The target is a BolA family transcriptional regulator from a Planctomycetota bacterium. Its binding site spans a helical surface, the edge of a beta sheet and neighbouring loops.

Target sequence: MENQDIAKIITDAISGASCEVTDLTGTADHWGVKVVWSGFAELPLIQQHKKVMEAVRPYMTDGTNEIHAVQISTFSEND

The binder is an antibody Fv, starting from: VH: QVQLQQPGAELVQPGTSVRLSCKASGYTFTDKLLHWVKQRPGQGLEWIGEIYPSTGNTNYNEKFKTKATLTVDKSSSTAYMQLSSLTSEDSAVYYCTRTFEFSFAFGYWGQGTLVTVSA VL: DIQMTQSPASLSASVGETVTITCRASGNIDYFVAWYQQKQGKSPQLLVYNALFLLDGVPSRFSGSESGTQYSLKINSLQPEDFGSYYCQHAYSIPYTFGSGTKLELK

Predicted complex (target, then binder):
């Protein structure tokens, strides 16, 4: 997987979101993900993260195992 | 169930080296970052460094860059840390620990190895 | 390097009380904070990641919070098994650093 593949998985699941992706290890399996979506303003942080977790879970250990770890952050607006 | 097995204790002489082991089970060893953490009695925790078993690539805390060397043996699912030029300041419990799936925090810990550097 | 300033260093409390432990980060860490529990003679165990999220199996009486660079762990209605040491840690960037710890003792 590439950075844009990770971003597309998330933006397909959360319409209108933007996603900044970092490859922590240089091996395309440990990702930092920063998701910005105005709709998060209406959700508690736990529910914001659950939306991102559900989007990536099919690609993790219990799915395709293409993603080995992901560090998720969510914001309702850009910093 | 993820397990990281470490020997309980090592008694070593000053000026020598020691190699600590961490045998992983319950997951695919090459899939996750491993970390090493030092804890001296009555002091807090210090991150020593990390290794990615898939590549052998390492990152070190600058404090430990000349003290510690991290390696892996993929065939035995075992990580190693060598501590060199031992002094009494190296007497501590050393943990191996594995990254968590949804954070780069330390989700799973070995039981620790007590290293005692005796005069 | 980012430092985590943890307080208090020790805390005495009774079963059933509510306690709060705090950490302040010296710089921005985007709420990438973990909390660990360490019982006497045992390894640390992860309780909370990303400031707010409980690991599966951690009782709901534990909760994390964040405000700017300040992060807190709250334990409601203390149980006997909650006594031990607690550490915060940032997981934002290397080097990862820990708070100095809080020893929670039975009063």
């Amino acid at each position: 997987m590439e950075n844009q593949d990770i971003a597309k998985i998330i933006t397909d699941a959360i319409s209108g979101a933007s996603c900044e992706v970092t490859d922590l290890t240089g091996t395309a399996d440990h990702w930092g993900v920063k998701v910005v979506w105005s709709g998060f303003a209406e959700l508690p942080l736990i529910q914001q993260h659950k939306k991102v977790m559900e989007a990536v879970r099919p690609y993790m250990t219990d799915g395709t195992n293409e993603i080995h770890a992901v560090q998720i952050s969510t914001f309702s607006e850009n910093d | 169930q993820v397990q990281l097995q470490q020997p309980g204790a090592e008694l070593v002489q000053p000026g020598t080296s020691v190699r600590l082991s961490c045998k992983a089970s319950g997951y695919t060893f090459t899939d996750k970052l491993l970390h090493w953490v030092k804890q001296r009695p009555g002091q807090g925790l210090e991150w020593i460094g990390e290794i990615y078993p898939s590549t052998g690539n390492t990152n070190y805390n600058e404090k430990f860059k000349t003290k510690a060397t991290l390696t892996v043996d993929k065939s035995s699912s075992t990580a190693y840390m060598q501590l060199s030029s031992l002094t009494s300041e190296d007497s501590a419990v050393y943990y191996c620990t594995r990254t968590f799936e949804f954070s780069f925090a330390f989700g799973y810990w070995g039981q620790g190895t007590l290293v005692t550097v005796s005069a | 390097d980012i430092q985590m300033t943890q307080s208090p260093a020790s805390l005495s409390a009774s079963v059933g009380e509510t306690v709060t432990i705090t950490c302040r980060a010296s710089g921005n860490i985007d709420y990438f904070v973990a909390w660990y529990q360490q019982k006497q003679g045992k390894s640390p165990q992860l309780l909370v990641y990303n400031a707010l999220f409980l690991l599966d199996g951690v009782p709901s009486r534990f909760s994390g919070s964040e405000s700017g660079t300040q992060y807190s762990l709250k334990i409601n209605s203390l149980q006997p098994e909650d006594f031990g040491s607690y550490y915060c840690q940032h997981a934002y960037s290397i080097p990862y650093t820990f708070g100095s710890g809080t020893k929670l003792e039975l009063k």

All structures and outcomes here are computed, and none comes from an experiment. Binder residues are marked VH or VL and numbered sequentially along each chain, while unmarked residues belong to the target. The baseline is the best design so far, initially the starting Fv.

## Variant 1

Q: VH Asp31 hydrogen-bonds to target Asn65 and His68, while VH Phe102 rests against Met53, Met60 and Val70. What do VH Asp31Leu and VH Phe102Met do?

A: They are predicted to destabilize the complex greatly, and no reliable pose emerges. Losing either the polar side chain or the ring's hydrophobic fit could be responsible.

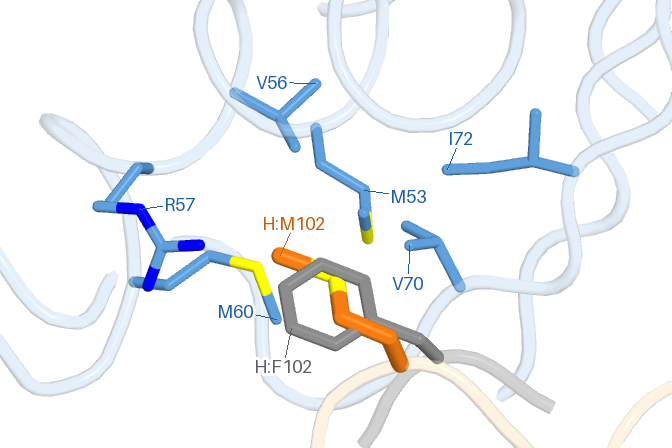
VH Phe102Met, with the old side chain gray, the new one orange, and target residues including Met53, Met60 and Val70 blue. The close-ups each come from a single predicted structure, whose polar contacts are dashed; only those that persist from model to model count as bonds in the text.

## Variant 2

Q: Beside VH Asp31 and its bonds to Asn65 and His68, VH Lys32 grazes His30, Thr61 and His68. How does VH Asp31Ser with VH Lys32His fare?

A: The result is a predicted loss, with an uncertain pose. Serine may be too short to reach Asn65, though either edit could contribute.

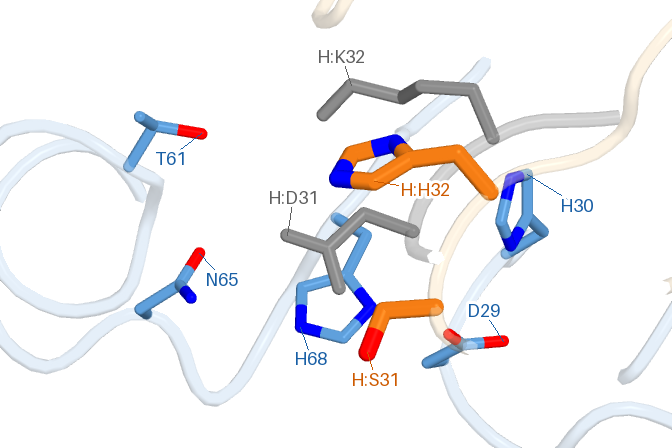
VH Asp31Ser and VH Lys32His near target His30, Asn65 and His68.

## Variant 3

Q: VL Asn50 touches His49 and VL Leu52 touches Leu45, both on the target's helical surface. What follows from VL Asn50Tyr and VL Leu52Pro?

A: A large predicted loss follows, and the binder cannot be placed reliably. Tyrosine may crowd the helix, or proline may distort CDR-L2.

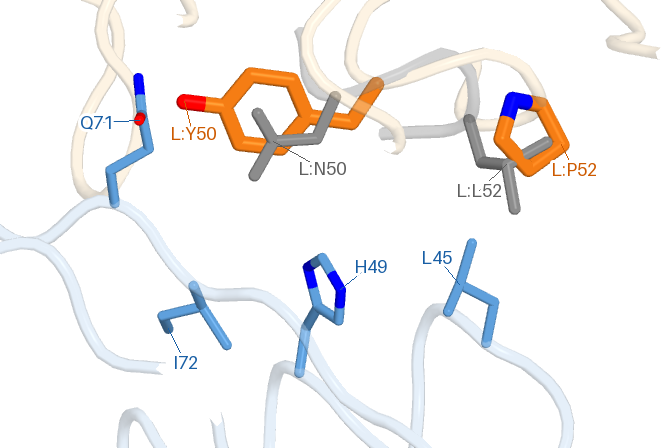
VL Asn50Tyr and VL Leu52Pro beside target Leu45 and His49.

## Variant 4

Q: VH Ser103 pairs its backbone with that of Val70 and hydrogen-bonds to Gln71. What does VH Ser103Asp do?

A: It is predicted to stabilize the complex and joins the baseline. The Val70 pairing survives, and VL Asn50 gains a hydrogen bond to His49. However, VH positions 103 and 104 lose their bonds to Gln71, and VL Tyr31 loses its His49 bond and Ser73 contact. These shifts do not clearly explain the gain.

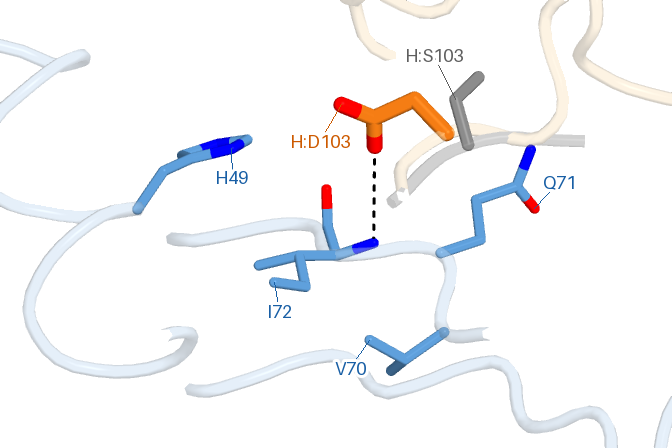
VH Ser103Asp with target His49, Val70, Gln71 and Ile72.

## Variant 5

Q: VH Glu101 touches Met60 and pairs with the Val70 backbone, while VH Phe104 lies against Leu24, His30, Ala69 and Gln71. What happens with VH Glu101Val and VH Phe104Leu?

A: The complex is predicted to be much less stable, with no dependable pose. Both edits flank the segment that pairs with the target strand, so either might unsettle it.

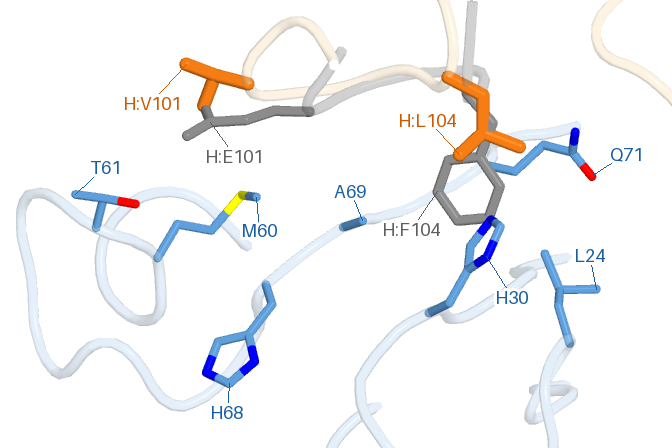
VH Glu101Val and VH Phe104Leu among target Leu24, His30, Met60 and Gln71.

## Variant 6

Q: VH Lys32 now hydrogen-bonds to the His68 backbone, and VL Phe32 meets Gln71 and Ile72. What is the effect of VH Lys32Gln with VL Phe32Leu?

A: The predicted loss is large, and the new contacts are uncertain. Removing the positive charge or the flat ring against the strand might account for it.

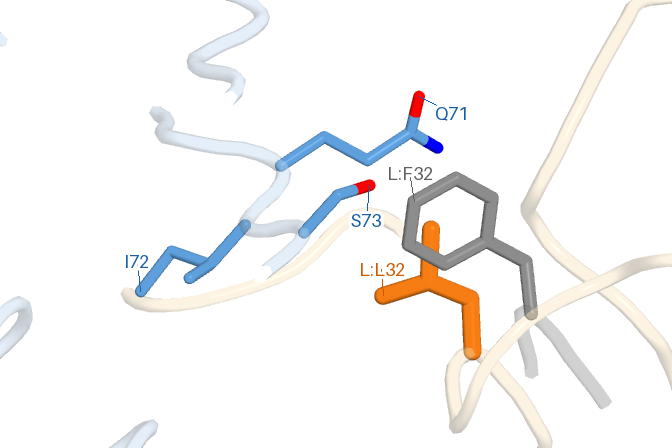
VL Phe32Leu beside target Gln71, Ile72 and Ser73.

## Variant 7

Q: VH Tyr52 lies along the target's Thr25 to His30 loop and hydrogen-bonds to Asp29 and His68. VH Phe102 contacts Met53, Met60, Val70 and Ile72. How do VH Tyr52Leu and VH Phe102His fare?

A: Together they are predicted to destabilize the complex severely, leaving the pose unresolved. Leucine cannot make tyrosine's side-chain hydrogen bonds, and histidine may be too polar for the methionine-rich patch.

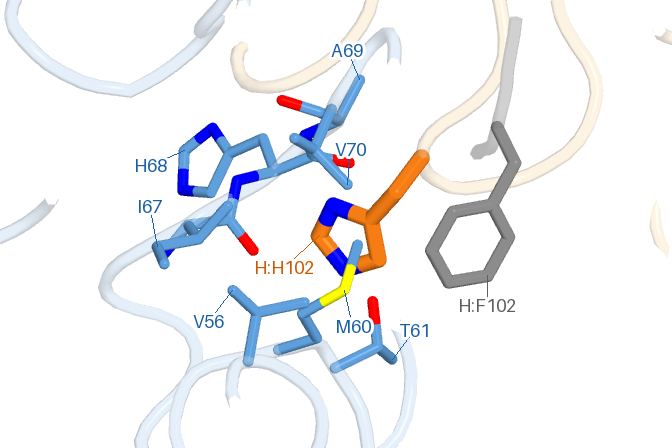
VH Phe102His, overlaid on the baseline pose, near target Val56, Met60 and Val70.

## Variant 8

Q: VH Leu33 touches His30, and VH Asp103 pairs with the Val70 backbone. What comes of VH Leu33Phe and VH Asp103Gly?

A: They bring a large predicted loss and no trustworthy pose. Phenylalanine may crowd His30, or glycine may make the paired backbone too flexible.

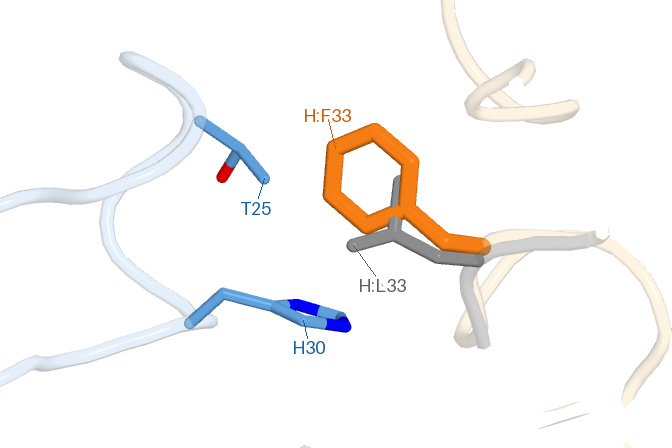
VH Leu33Phe, overlaid on the baseline pose, beside target Thr25 and His30.

## Variant 9

Q: VH Phe100 only brushes Ala69. What if VH Phe100Gly accompanies VH Leu33Phe, at the His30 contact?

A: This pair is also predicted to destabilize the complex greatly, with its placement uncertain. The shared VH Leu33Phe is a suspect, but it is never tested alone, and glycine could loosen CDR-H3 in both variants.

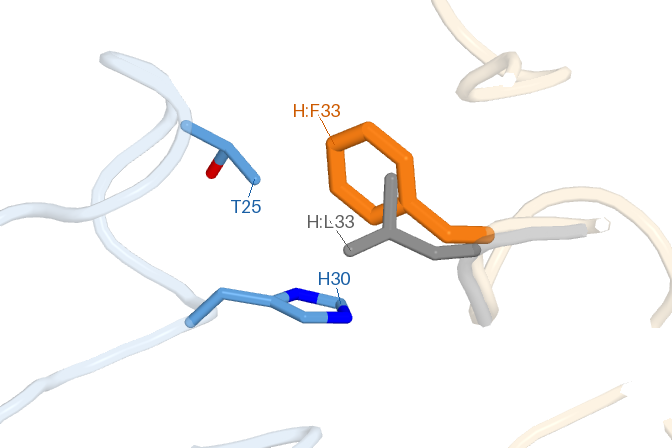
VH Leu33Phe near target Thr25 and His30, with this variant superimposed on the baseline pose.

## Variant 10

Q: VH Glu101 contacts Met60 and the Val70 backbone. What does VH Glu101Val do alone?

A: It causes a large predicted loss, with no reliable pose to explain why. Valine branches close to the backbone and may suit the loop poorly in this particular baseline.

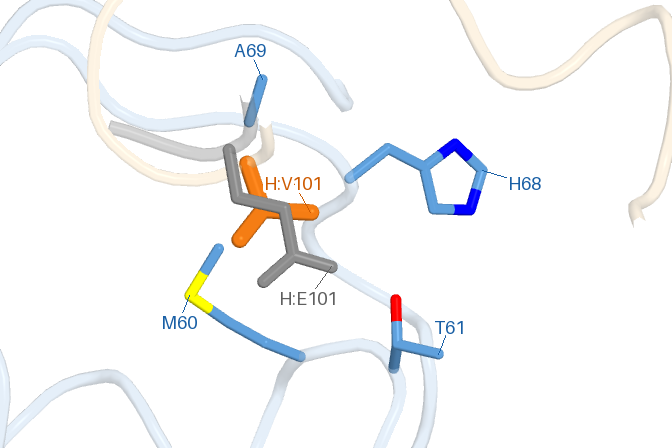
VH Glu101Val with target Met60, Thr61, His68 and Ala69.

## Variant 11

Q: VL Phe53 covers Ile46, His49 and Met53. How does VL Phe53Val fare?

A: This single edit is predicted to destabilize the complex greatly. The pose is uncertain, but valine is probably too small to span the helical surface that the ring covers.

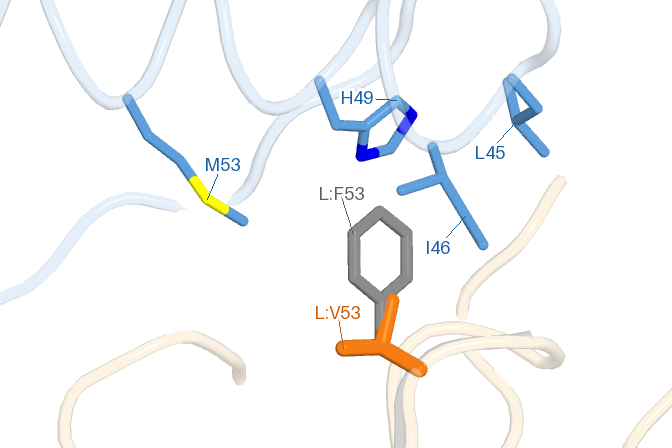
VL Phe53Val, overlaid on the baseline pose, near target Ile46, His49 and Met53.

## Variant 12

Q: VH Asp31 hydrogen-bonds to Asn65 and meets His68 through packing and a backbone bond. What does VH Asp31Ser do by itself?

A: It gives a predicted loss. Serine keeps the His68 contacts but loses Asn65, and VH Lys32 loses its bond to the His68 backbone. The longer, charged aspartate seems to support this polar network better.

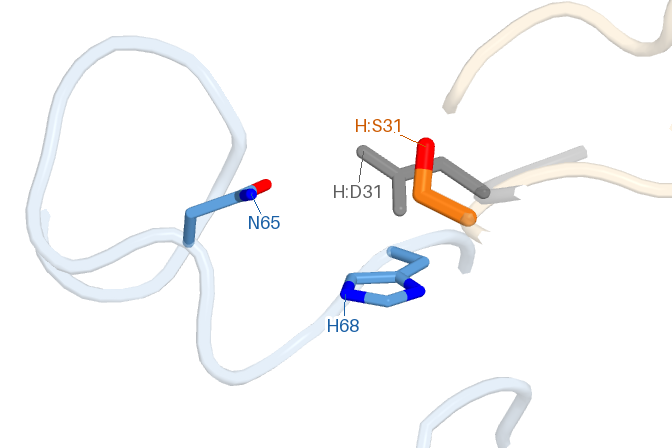
VH Asp31Ser beside target Asn65 and His68.

## Variant 13

Q: VL Tyr31 touches Leu45, and VL Leu52 touches Leu45 and Ile46. What follows from VL Tyr31Phe and VL Leu52Lys?

A: A large loss is predicted, without a settled pose. Lysine's charge may be unwelcome beside these hydrophobic residues, although the missing tyrosine hydroxyl could also matter.

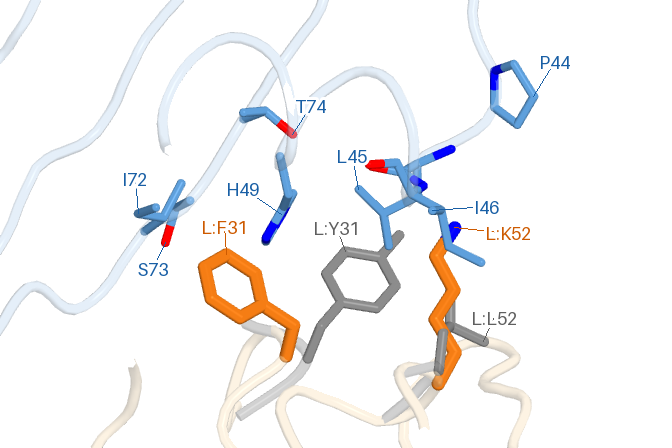
VL Tyr31Phe and VL Leu52Lys, overlaid on the baseline pose, near target Leu45, Ile46 and His49.

## Variant 14

Q: VH Glu101 meets Met60 and Val70, and VL Phe32 rests against Gln71 and Ile72. What happens when VH Glu101Val comes with VL Phe32His?

A: The pair is predicted to stabilize the complex greatly, and both edits enter the baseline. VH Val101 keeps the Met60 and Val70 contacts, while VL His32 touches Gln71 and adds a hydrogen bond to Ser73. Among other shifts, VH Leu33 gains a Thr27 contact and a backbone bond to His30.

Only VL Phe32His separates this from variant 10, so it makes the difference when valine is present, perhaps through the Ser73 bond. Its effect without valine is untested.

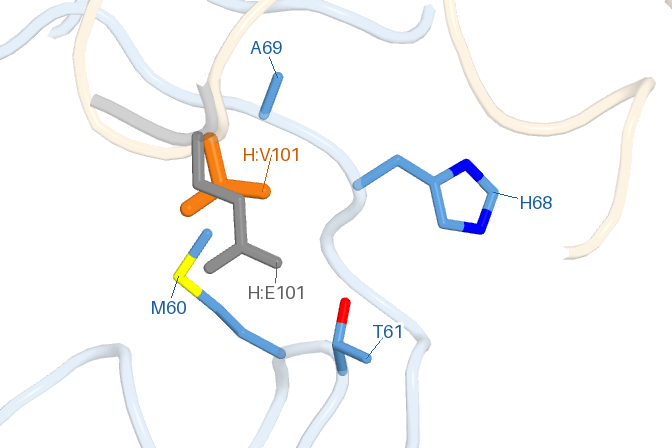
VH Glu101Val near target Met60, Thr61, His68 and Ala69.

## Variant 15

Q: VH Leu33 now contacts Thr25, Thr27 and His30, while VH Phe104 sits among Leu24, Thr25, His30, Ala69, Val70 and Gln71. What do VH Leu33Met and VH Phe104Thr do?

A: They produce a large predicted loss. VH Met33 retains only its packing against His30, and VH Thr104 makes no lasting target contact. Reduced packing probably outweighs a regained bond between VL Asn50 and His49.

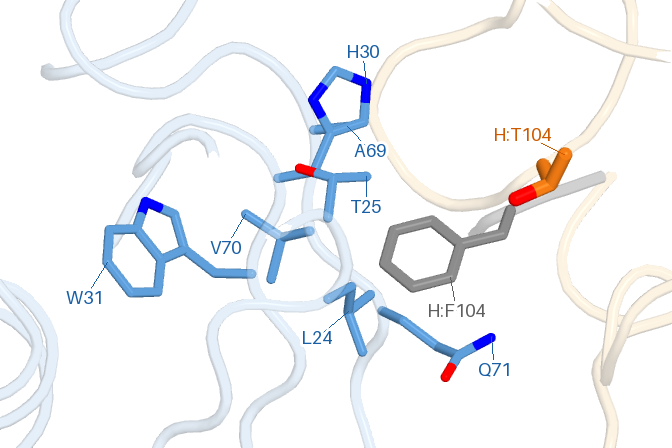
VH Phe104Thr among target Leu24, Thr25, His30 and Gln71.

## Variant 16

Q: VH Phe104 bridges the target's Leu24 loop and Val70 strand. How does VH Phe104Leu fare alone?

A: It is predicted to destabilize the complex greatly. The new leucine reaches only Leu24, and VH Leu33 loses Thr27. Hydrophobicity alone appears insufficient without the ring's size and shape.

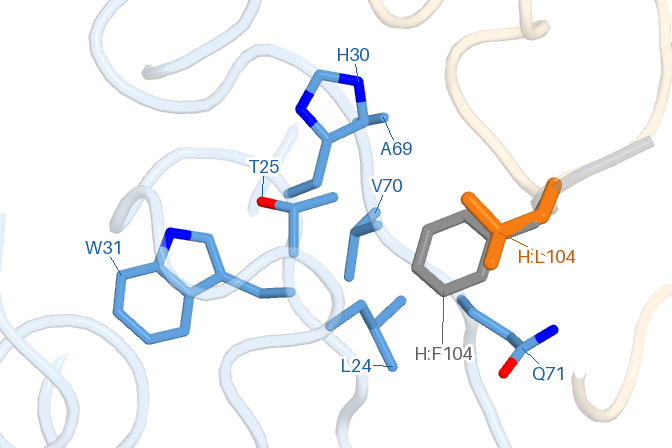
VH Phe104Leu among target Leu24, His30, Val70 and Gln71.

## Variant 17

Q: VH Lys32 now leans on His68, and the VL Ala91 backbone hydrogen-bonds to Gln71. What comes of VH Lys32Tyr and VL Ala91Thr?

A: A large predicted gain carries both into the baseline. Each new residue keeps its predecessor's contact. VH Asp103 gains a backbone bond to Gln71, VH Phe102 gains Val70 but loses Arg57, and VH Phe104 loses Ala69. VH Asp31 trades its Asn65 bond for one to His68, so Asn65 seems a dispensable partner. The edits may help seat the neighbouring loops, but neither can be credited alone.

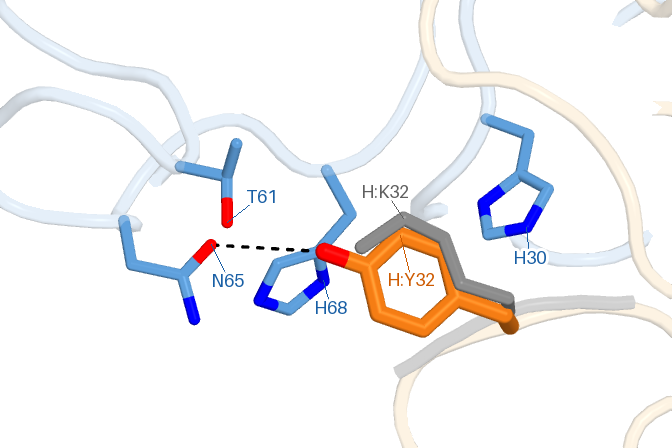
VH Lys32Tyr near target His30, Thr61, Asn65 and His68.

## What the predictions favor

Variant 17 is the best overall, a large predicted gain over the start with a confidently modelled interface. It carries VH Lys32Tyr, VH Glu101Val, VH Ser103Asp, VL Phe32His and VL Ala91Thr.

Final sequence: VH: QVQLQQPGAELVQPGTSVRLSCKASGYTFTDYLLHWVKQRPGQGLEWIGEIYPSTGNTNYNEKFKTKATLTVDKSSSTAYMQLSSLTSEDSAVYYCTRTFVFDFAFGYWGQGTLVTVSA VL: DIQMTQSPASLSASVGETVTITCRASGNIDYHVAWYQQKQGKSPQLLVYNALFLLDGVPSRFSGSESGTQYSLKINSLQPEDFGSYYCQHTYSIPYTFGSGTKLELK

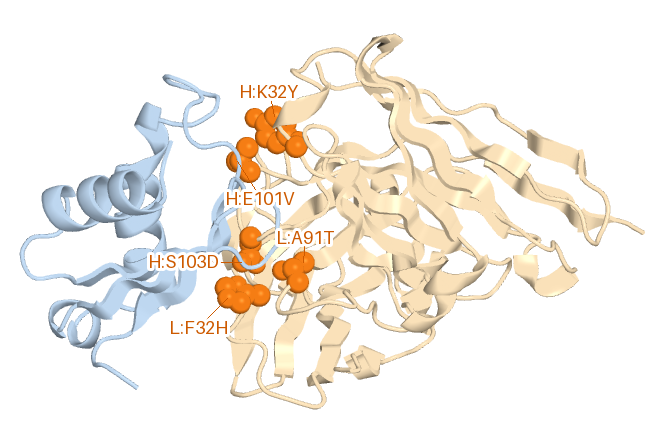
The whole final complex, with the target pale blue, the binder pale orange and side chains that differ from the start as orange spheres.

The predictions favor a CDR-H3 that pairs with target Val70 through the backbones of VH Val101 and VH Asp103, with aromatic rings around it. VH Phe102 covers the Met53 and Met60 patch, VH Phe104 bridges loop and strand, and VL Phe53 lies across the helix. Single edits support the last two rings, while the evidence for VH Phe102 comes from paired edits.

At the polar edges, the predictions favor VH Asp31 near His68 and VL His32 bonding to Ser73, along with the combination of VH Tyr32 and VL Thr91. The best design also keeps VH Tyr52 bonded to Asp29, VH Leu33 against His30, and VL Leu52 against Leu45 and Ile46.

The predictions argue against shrinking VH Phe104 or VL Phe53, shortening VH Asp31 to serine, or using VH Val101 without VL His32. Paired edits also caution, less firmly, against glycine at VH 100 or 103, a ring at VH 33, and proline or lysine at VL 52.